# Fitting a nanobody to a helical patch on a plant repeat protein

The most distinctive residue at this site was a helical phenylalanine, a bulky aromatic right beside a glycine with no side chain at all. It belonged to a pentacotripeptide-repeat region of PRORP domain-containing protein from Pentapetalae, and the sequence used may be just one domain of it. All structures and outcomes here were computed, with no experiment behind them.

Target: MVEGYRSNGKMEAAREVFEAMPQRNFFVWSSMISGYCKKGDVREAKFIFDRIPVRNLVNWNSLISGYAQNGFSEEALKAFGKMQAEGFEPDEVTVVSVLSACAQSGRLDVGKNIHDMLGHKRIKLSQIVLNALVDMSGHSWTVQGGS

Starting nanobody: QVQLVESGGGLVQAGGSLRLSCAASGRTSSKYNMGWFRQAPGKEREIVGAIIYVVGYEYYADSVRGRVTISRDYAQNTVYLQMNSLKPEDTAVYYCAARPVTRGRGILRVEDVDYWGQGTQVTVSS

Backbone model:
Amino acid sequence: MVEGYRSNGKMEAAREVFEAMPQRNFFVWSSMISGYCKKGDVREAKFIFDRIPVRNLVNWNSLISGYAQNGFSEEALKAFGKMQAEGFEPDEVTVVSVLSACAQSGRLDVGKNIHDMLGHKRIKLSQIVLNALVDMSGHSWTVQGGS
Amino acid sequence: QVQLVESGGGLVQAGGSLRLSCAASGRTSSKYNMGWFRQAPGKEREIVGAIIYVVGYEYYADSVRGRVTISRDYAQNTVYLQMNSLKPEDTAVYYCAARPVTRGRGILRVEDVDYWGQGTQVTVSS
């Protein structure tokens, strides 16, 4: 497993370089978050995320995707809510990660709200997003007549 | 378009509790992110807490964390702020705030708010 082996060693070296940097651009912040998430170390990813002086959508997506990929579905949904509270608009990457978290946690209410939101905002959809929406819509609440 | 009416304010002794309500009327078919702000005498209006429609995410300002709970009754189009362990520092006019989810910006800053209530006074005596 070359990537897993090298990623672990690279994260220690990368952290030393990161801590020694006088200034850090958004790529450095997002690379550290993604690197820790690949190790499953979402606690360290969150610690790095919390240190970002001015966050952007890529930072949020890295954290949300990291939580969703590592099975921290409730944390992914909470981060998504905080992202929206702070005024960031979700994009395709955000939506795919959040829908994955909804499926993992059984949060059909959130999935329905996302589906309604997409209809209003006309977010451009990839085949992956479309498939996730269909799965949530078709399997999760096909008996909507009861609601 | 939407009108927000606060209620539940009043005089309470330190350590007491109050439950504020904000009823929305007018165009109620829309979906809103909603929150509570407060303004103490001589201070700027500040966020107390908010609830995000899509996920039900609850935000609380650090000054009130652990002492307040925001909740929502979608059938009644009403948002509540339960405040416990009240302190004299919580004395303020409390304002209900709303922003349609279609506007896409947050709800945590005064400039993010599209609709305000008229406010309800909360006074905490020592």

Numbering is sequential along each chain and follows no antibody scheme. The 126-residue nanobody initially made contact mostly through CDR2. Its V54 and V55 rested on target F80, Y53 lay against target N113, and Y57 covered target K78, G81, K82 and A85. Each mutant was built on the running best.

## 1. I52→Q

Computationally, the binder carrying I52→Q bound far less favorably than the running best, which was still the starting design. In CDR2, I52 had rested against target Q84 and A85, whereas the glutamine mutant could not be placed reliably. A longer side chain ending in an amide may have been awkward beside the alanine's methyl group. The swap was dropped.

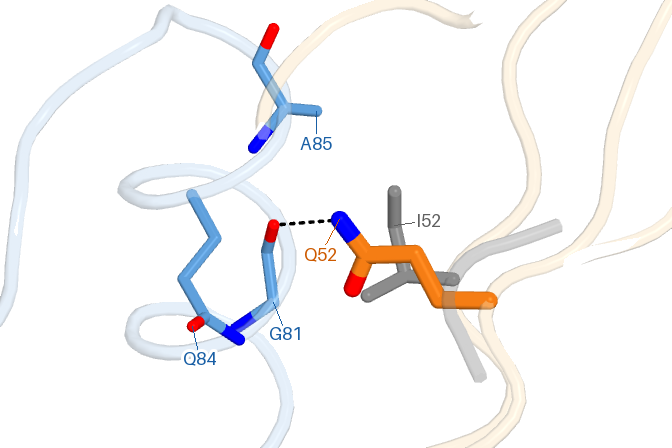
I52→Q near target G81, Q84 and A85, with the old side chain gray, the new one orange and target residues blue. The close-ups each come from a single predicted structure, whose polar contacts are dashed; the discussion ignores those that don't recur across predictions.

## 2. I52→M/R103→K/G106→Y

Here's my read on I52→M/R103→K/G106→Y: a large loss in predicted affinity. Besides I52's packing, the swaps involved light CDR3 contacts: R103 had grazed target E89, and G106 had brushed target Q84, A85 and G87. No convincing complex emerged. Replacing glycine with tyrosine could have crowded or strained the loop, but the effects were inseparable, and none of the swaps was kept.

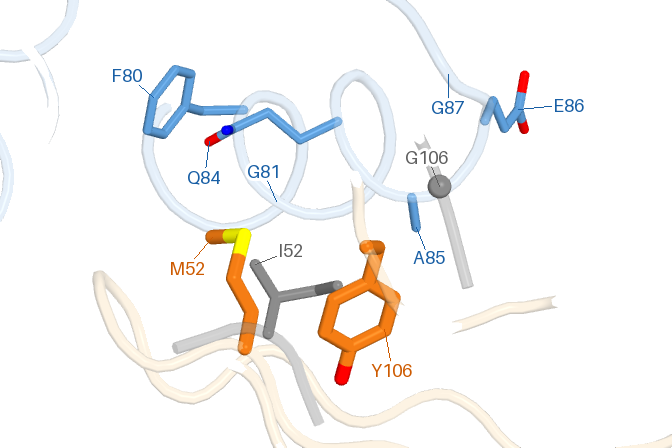
G106→Y and I52→M with target F80, G81 and Q84 through G87.

## 3. K31→N/I52→T

So, the K31→N/I52→T mutant versus the running best: the mutant was predicted to bind tighter. In CDR1, K31 had lacked a steady partner, while N31 hydrogen-bonded to target H120. T52 still lay against target A85 but no longer against Q84. Nearby, binder Y53 gained hydrogen bonds to target N113 and D116, and V54 reached target I114.

Unlike glutamine or methionine, threonine keeps isoleucine's branch near the backbone, and its smaller size may have let CDR2 settle closer. Either swap could have supplied the gain, and both were carried forward.

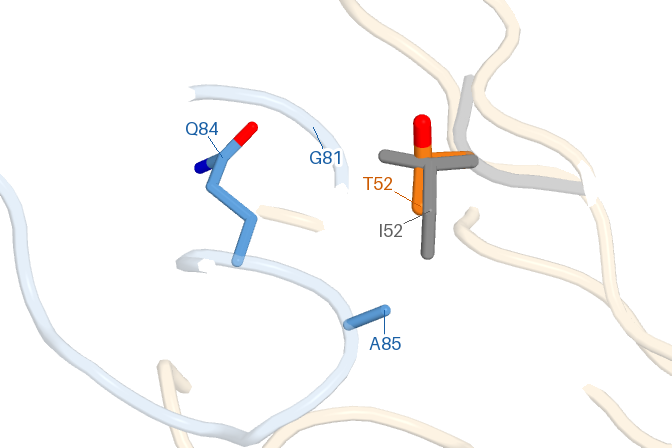
I52→T beside target G81, Q84 and A85.

## 4. R99→Q/V101→I/E111→S

With R99→Q/V101→I/E111→S made in CDR3, binding was expected to be better. I101 kept the valine's contact with target M117 and added a backbone hydrogen bond to target K121, while binder V54 also reached M117. Positions 99 and 111 had no lasting target contact before or after.

A slightly larger hydrocarbon should suit a methionine neighbor, although the other swaps could have helped by reshaping the loop. All three joined the running best.

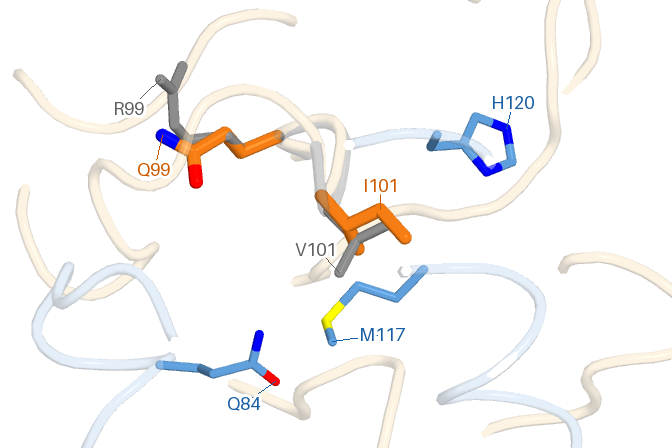
V101→I and R99→Q with target Q84, M117 and H120.

## 5. Y53→L/Y57→G/I107→L

The predicted affinity for Y53→L/Y57→G/I107→L showed a steep decline from the running best. Y53 had hydrogen-bonded to target N113 and D116, Y57 had covered the helix around target G81, and CDR3's I107 had held target A85 through packing and a backbone hydrogen bond. The mutant had no dependable docking arrangement. Losing both rings plausibly removed too much contact surface, though no single swap could be blamed. The set was discarded.

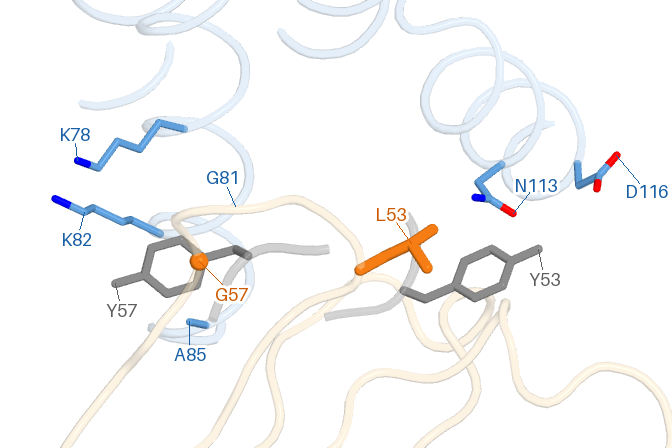
Y57→G and Y53→L with target K78, G81, K82, A85, N113 and D116.

## 6. L108→F

With L108→F in place, the modelled binder plausibly bound the target worse. This CDR3 leucine had touched target A85, and the ring extended to E86 too. Binder G104 and G106 gained backbone hydrogen bonds to target Q84, and I101 reached target D116. However, I101 lost its bond to target K121, V55 left target L77, and T102 left target H120.

The larger ring seemed to shift the interface without improving the fit, though the contacts alone did not explain the net loss. Leucine stayed.

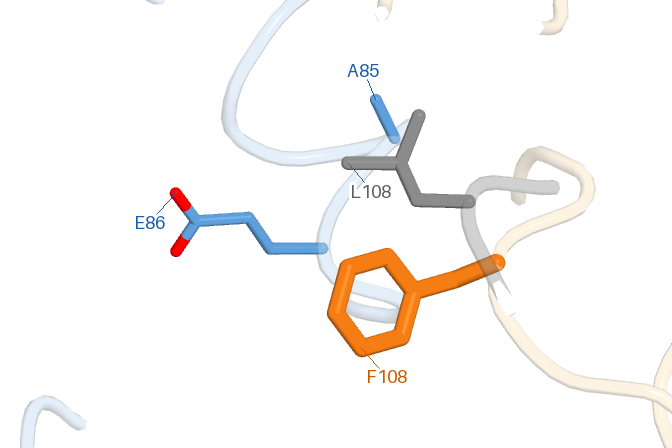
L108→F beside target A85 and E86.

## 7. T52→D/R103→S/L108→K

Computationally, the binder carrying T52→D/R103→S/L108→K bound much less favorably than the running best. D52 gave up the packing against target A85 and only skimmed G81 and Q84, while S103 lost arginine's faint contact with target E89. K108 stayed on A85 and hydrogen-bonded to its backbone, but binder I107 lost its own bond there.

Even a new salt bridge from binder R105 to E89 did not compensate. Burying a poorly partnered aspartate was one possible cost. Nothing was carried forward.

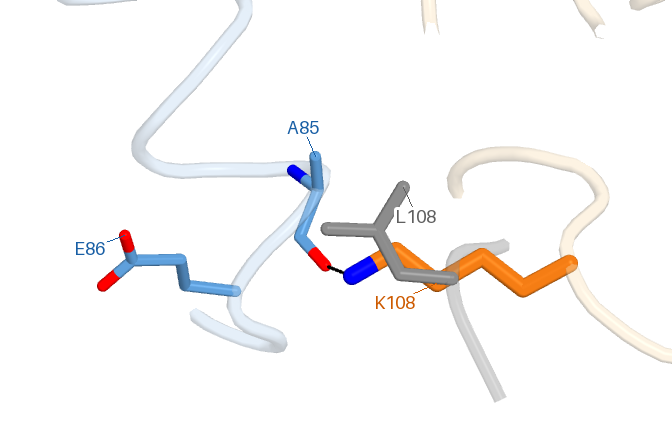
L108→K next to target A85 and E86.

## 8. V54→T/Y57→L/G104→A

My read on V54→T/Y57→L/G104→A was a large drop in computed affinity. V54 had nestled among target F80, N113, I114 and M117, Y57 had lain over target G81, and G104's backbone had bonded to target E89. Afterwards, no trustworthy placement was found. Threonine would bring a hydroxyl into a mostly greasy patch, but the other swaps kept that explanation tentative. The running best stood.

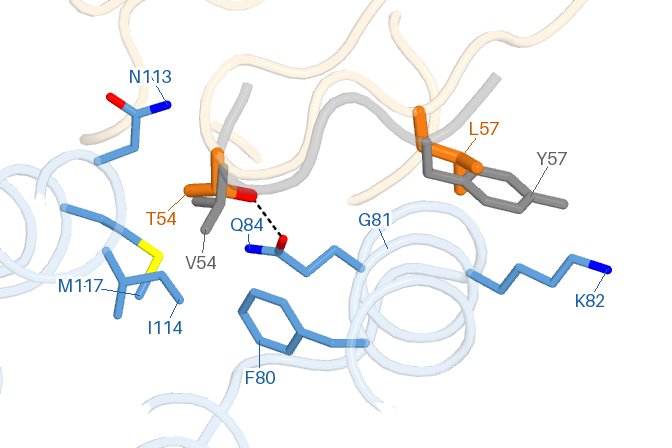
V54→T and Y57→L with target residues including F80, G81, N113, I114 and M117.

## 9. S29→W/Y57→A/T102→W

So, S29→W/Y57→A/T102→W versus the running best: predicted binding was far weaker. S29 in CDR1 had made no regular contact, T102 had leaned on target H120, and Y57 had stretched from target K78 to A85. The mutant's position on the target was uncertain. Alanine could hardly cover what tyrosine had, and either tryptophan might have added crowding. These swaps were left behind.

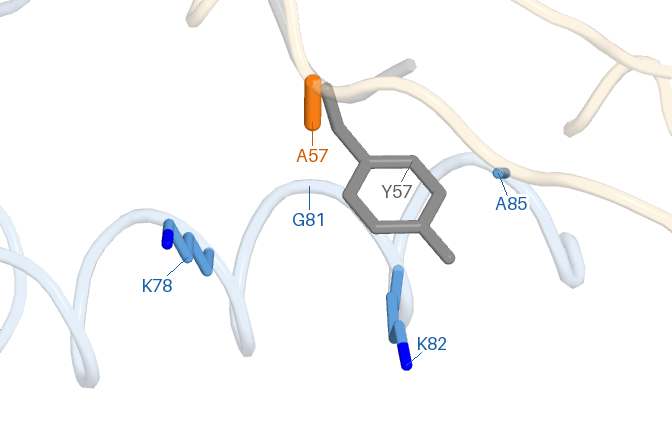
Y57→A against target K78, G81, K82 and A85.

## 10. Y53→R

With Y53→R made, binding was expected to be comparable. The tyrosine had rested on target N113 and hydrogen-bonded to it and D116, whereas arginine only grazed N113. Binder V55 also lost touch with target L77.

Those losses did not explain an even result. Perhaps the hydrogen bonds were worth little in competition with water, or arginine felt a longer-range attraction to D116. Tyrosine was retained.

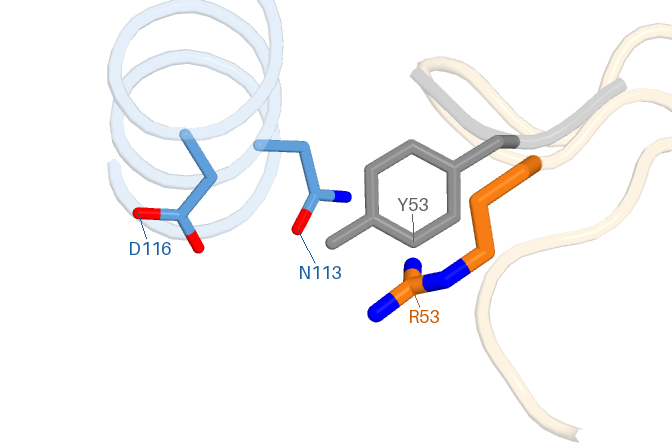
Y53→R near target N113 and D116.

## 11. Y57→L

The affinity call for Y57→L was a sharp predicted decline from the running best. Tyrosine's contacts with target K78, G81, K82 and A85 gave way to a complex that could not be modelled with confidence.

This isolated a swap from mutant 8 and showed that it alone was enough for a large loss. Glycine leaves a shallow hollow on a helix, and a flat ring probably filled it between the lysines better than branched leucine could. Y57 stayed.

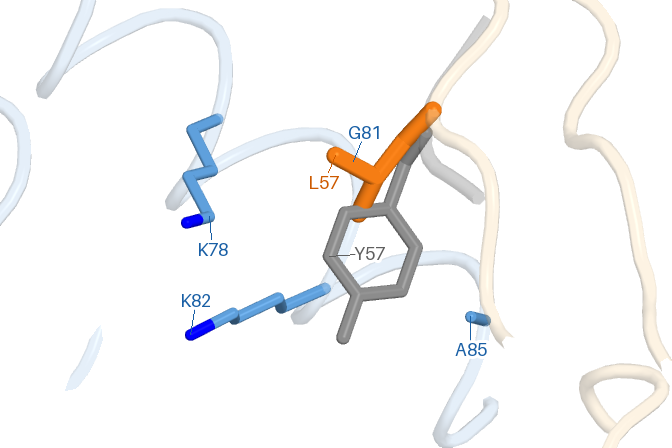
Y57→L over target K78, G81, K82 and A85.

## 12. R103→Y

With R103→Y in place, the modelled binder plausibly bound about the same. Arginine had only brushed target E89, and tyrosine made similarly faint contact with E89 and K121. Trading a charge for a ring to so little effect suggested a tolerant position at the rim. The swap was not adopted.

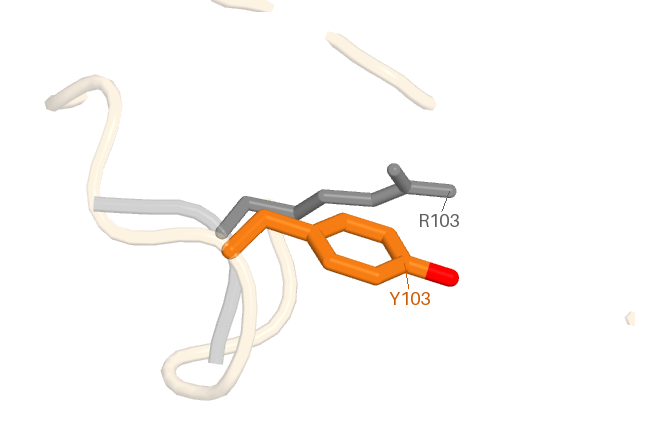
R103→Y, with no target residue close enough to be drawn.

## 13. V54→M/V55→T/Y57→L

Computationally, V54→M/V55→T/Y57→L compared very unfavorably with the running best. Both valines had pressed against target F80, with V55 also touching L77, and the mutant yielded no credible binding geometry. Since Y57→L had been so damaging alone, this said little about the valine swaps. All were dropped.

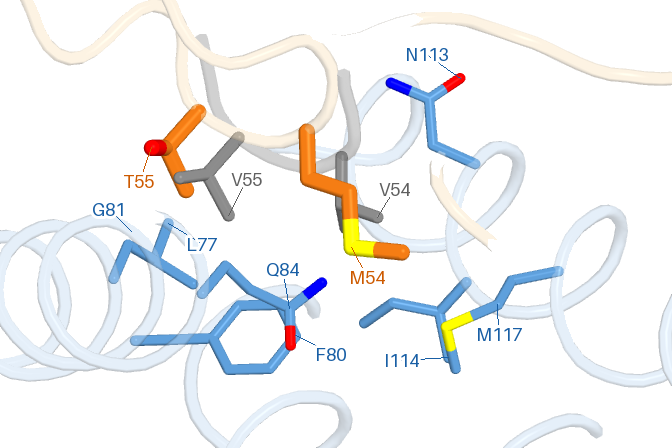
V54→M and V55→T with target residues including L77, F80, N113, I114 and M117.

## 14. Y53→S/V55→L/R103→E

Here's my read on Y53→S/V55→L/R103→E: a major loss of predicted affinity. Y53 had engaged target N113 and D116, V55 had sat on target L77 and F80, and R103 had skimmed target E89. Even with Y57 intact, the binder could not be docked reliably. Leucine might have crowded F80, glutamate might have repelled E89, or serine might have been too small. The running best was unchanged.

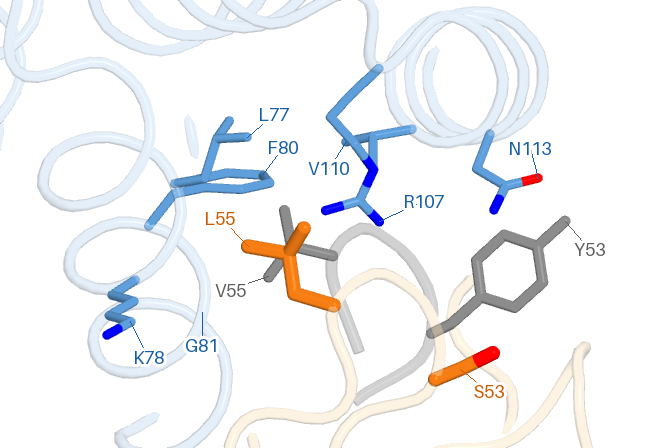
V55→L and Y53→S with target residues including L77, F80, V110 and N113.

## 15. L108→T

So, L108→T versus the running best: the mutant was predicted to bind tighter. Threonine kept leucine's contact with target A85 and added a hydrogen bond to its backbone. Binder R105 reached target G87, G104 bonded to target Q84, and I101 met target D116. Meanwhile, T52 left A85, T102 left target H120, and I101 lost its bond to target K121.

Several of those shifts had also accompanied L108→F, so the likelier advantage was a compact side chain that could both pack and donate a hydrogen bond. Lysine had bonded to A85 too, but its companion swaps obscured its effect. L108→T was kept.

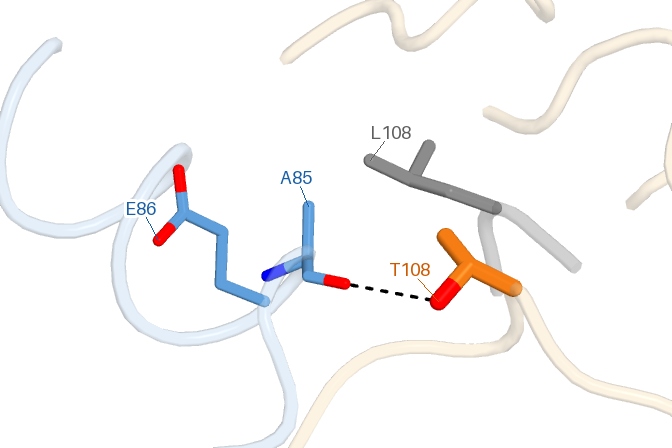
L108→T beside target A85 and E86.

## The final design and what the target wants

The overall best carried K31→N/I52→T/R99→Q/V101→I/L108→T/E111→S. It was predicted to bind far better than the start, with a confidently modelled interface.

Final nanobody: QVQLVESGGGLVQAGGSLRLSCAASGRTSSNYNMGWFRQAPGKEREIVGAITYVVGYEYYADSVRGRVTISRDYAQNTVYLQMNSLKPEDTAVYYCAAQPITRGRGITRVSDVDYWGQGTQVTVSS

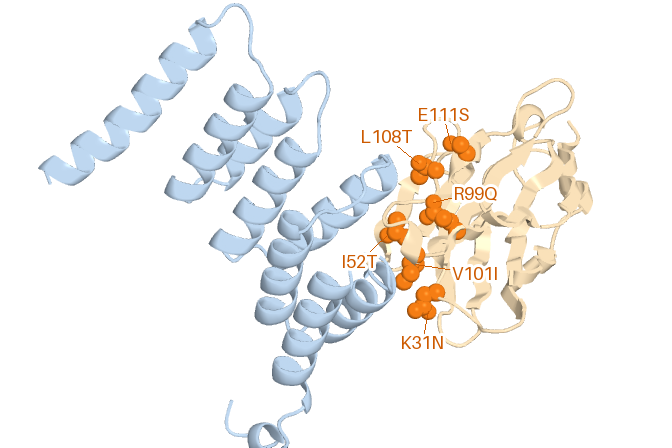
The final complex, with the target pale blue, the binder pale orange and side chains that differ from the start as orange spheres.

The predictions favored a CDR2 that laid Y57's ring over target G81 and set compact hydrophobic residues, V54 and V55, against target F80, although neither valine was swapped alone. In CDR3, they favored small, hydrogen-bonding T108 at target A85, accompanied by hydrophobic I101 on target M117 and backbone bonds from G104 and G106 to target Q84 and from T102 to target K121. N31, T52 and I101 earned their places only within combinations.

Binder positions 53 and 103 each tolerated a substantial change. The clearest things to avoid, by these predictions, were losing the ring at 57, glutamine at 52 and phenylalanine at 108.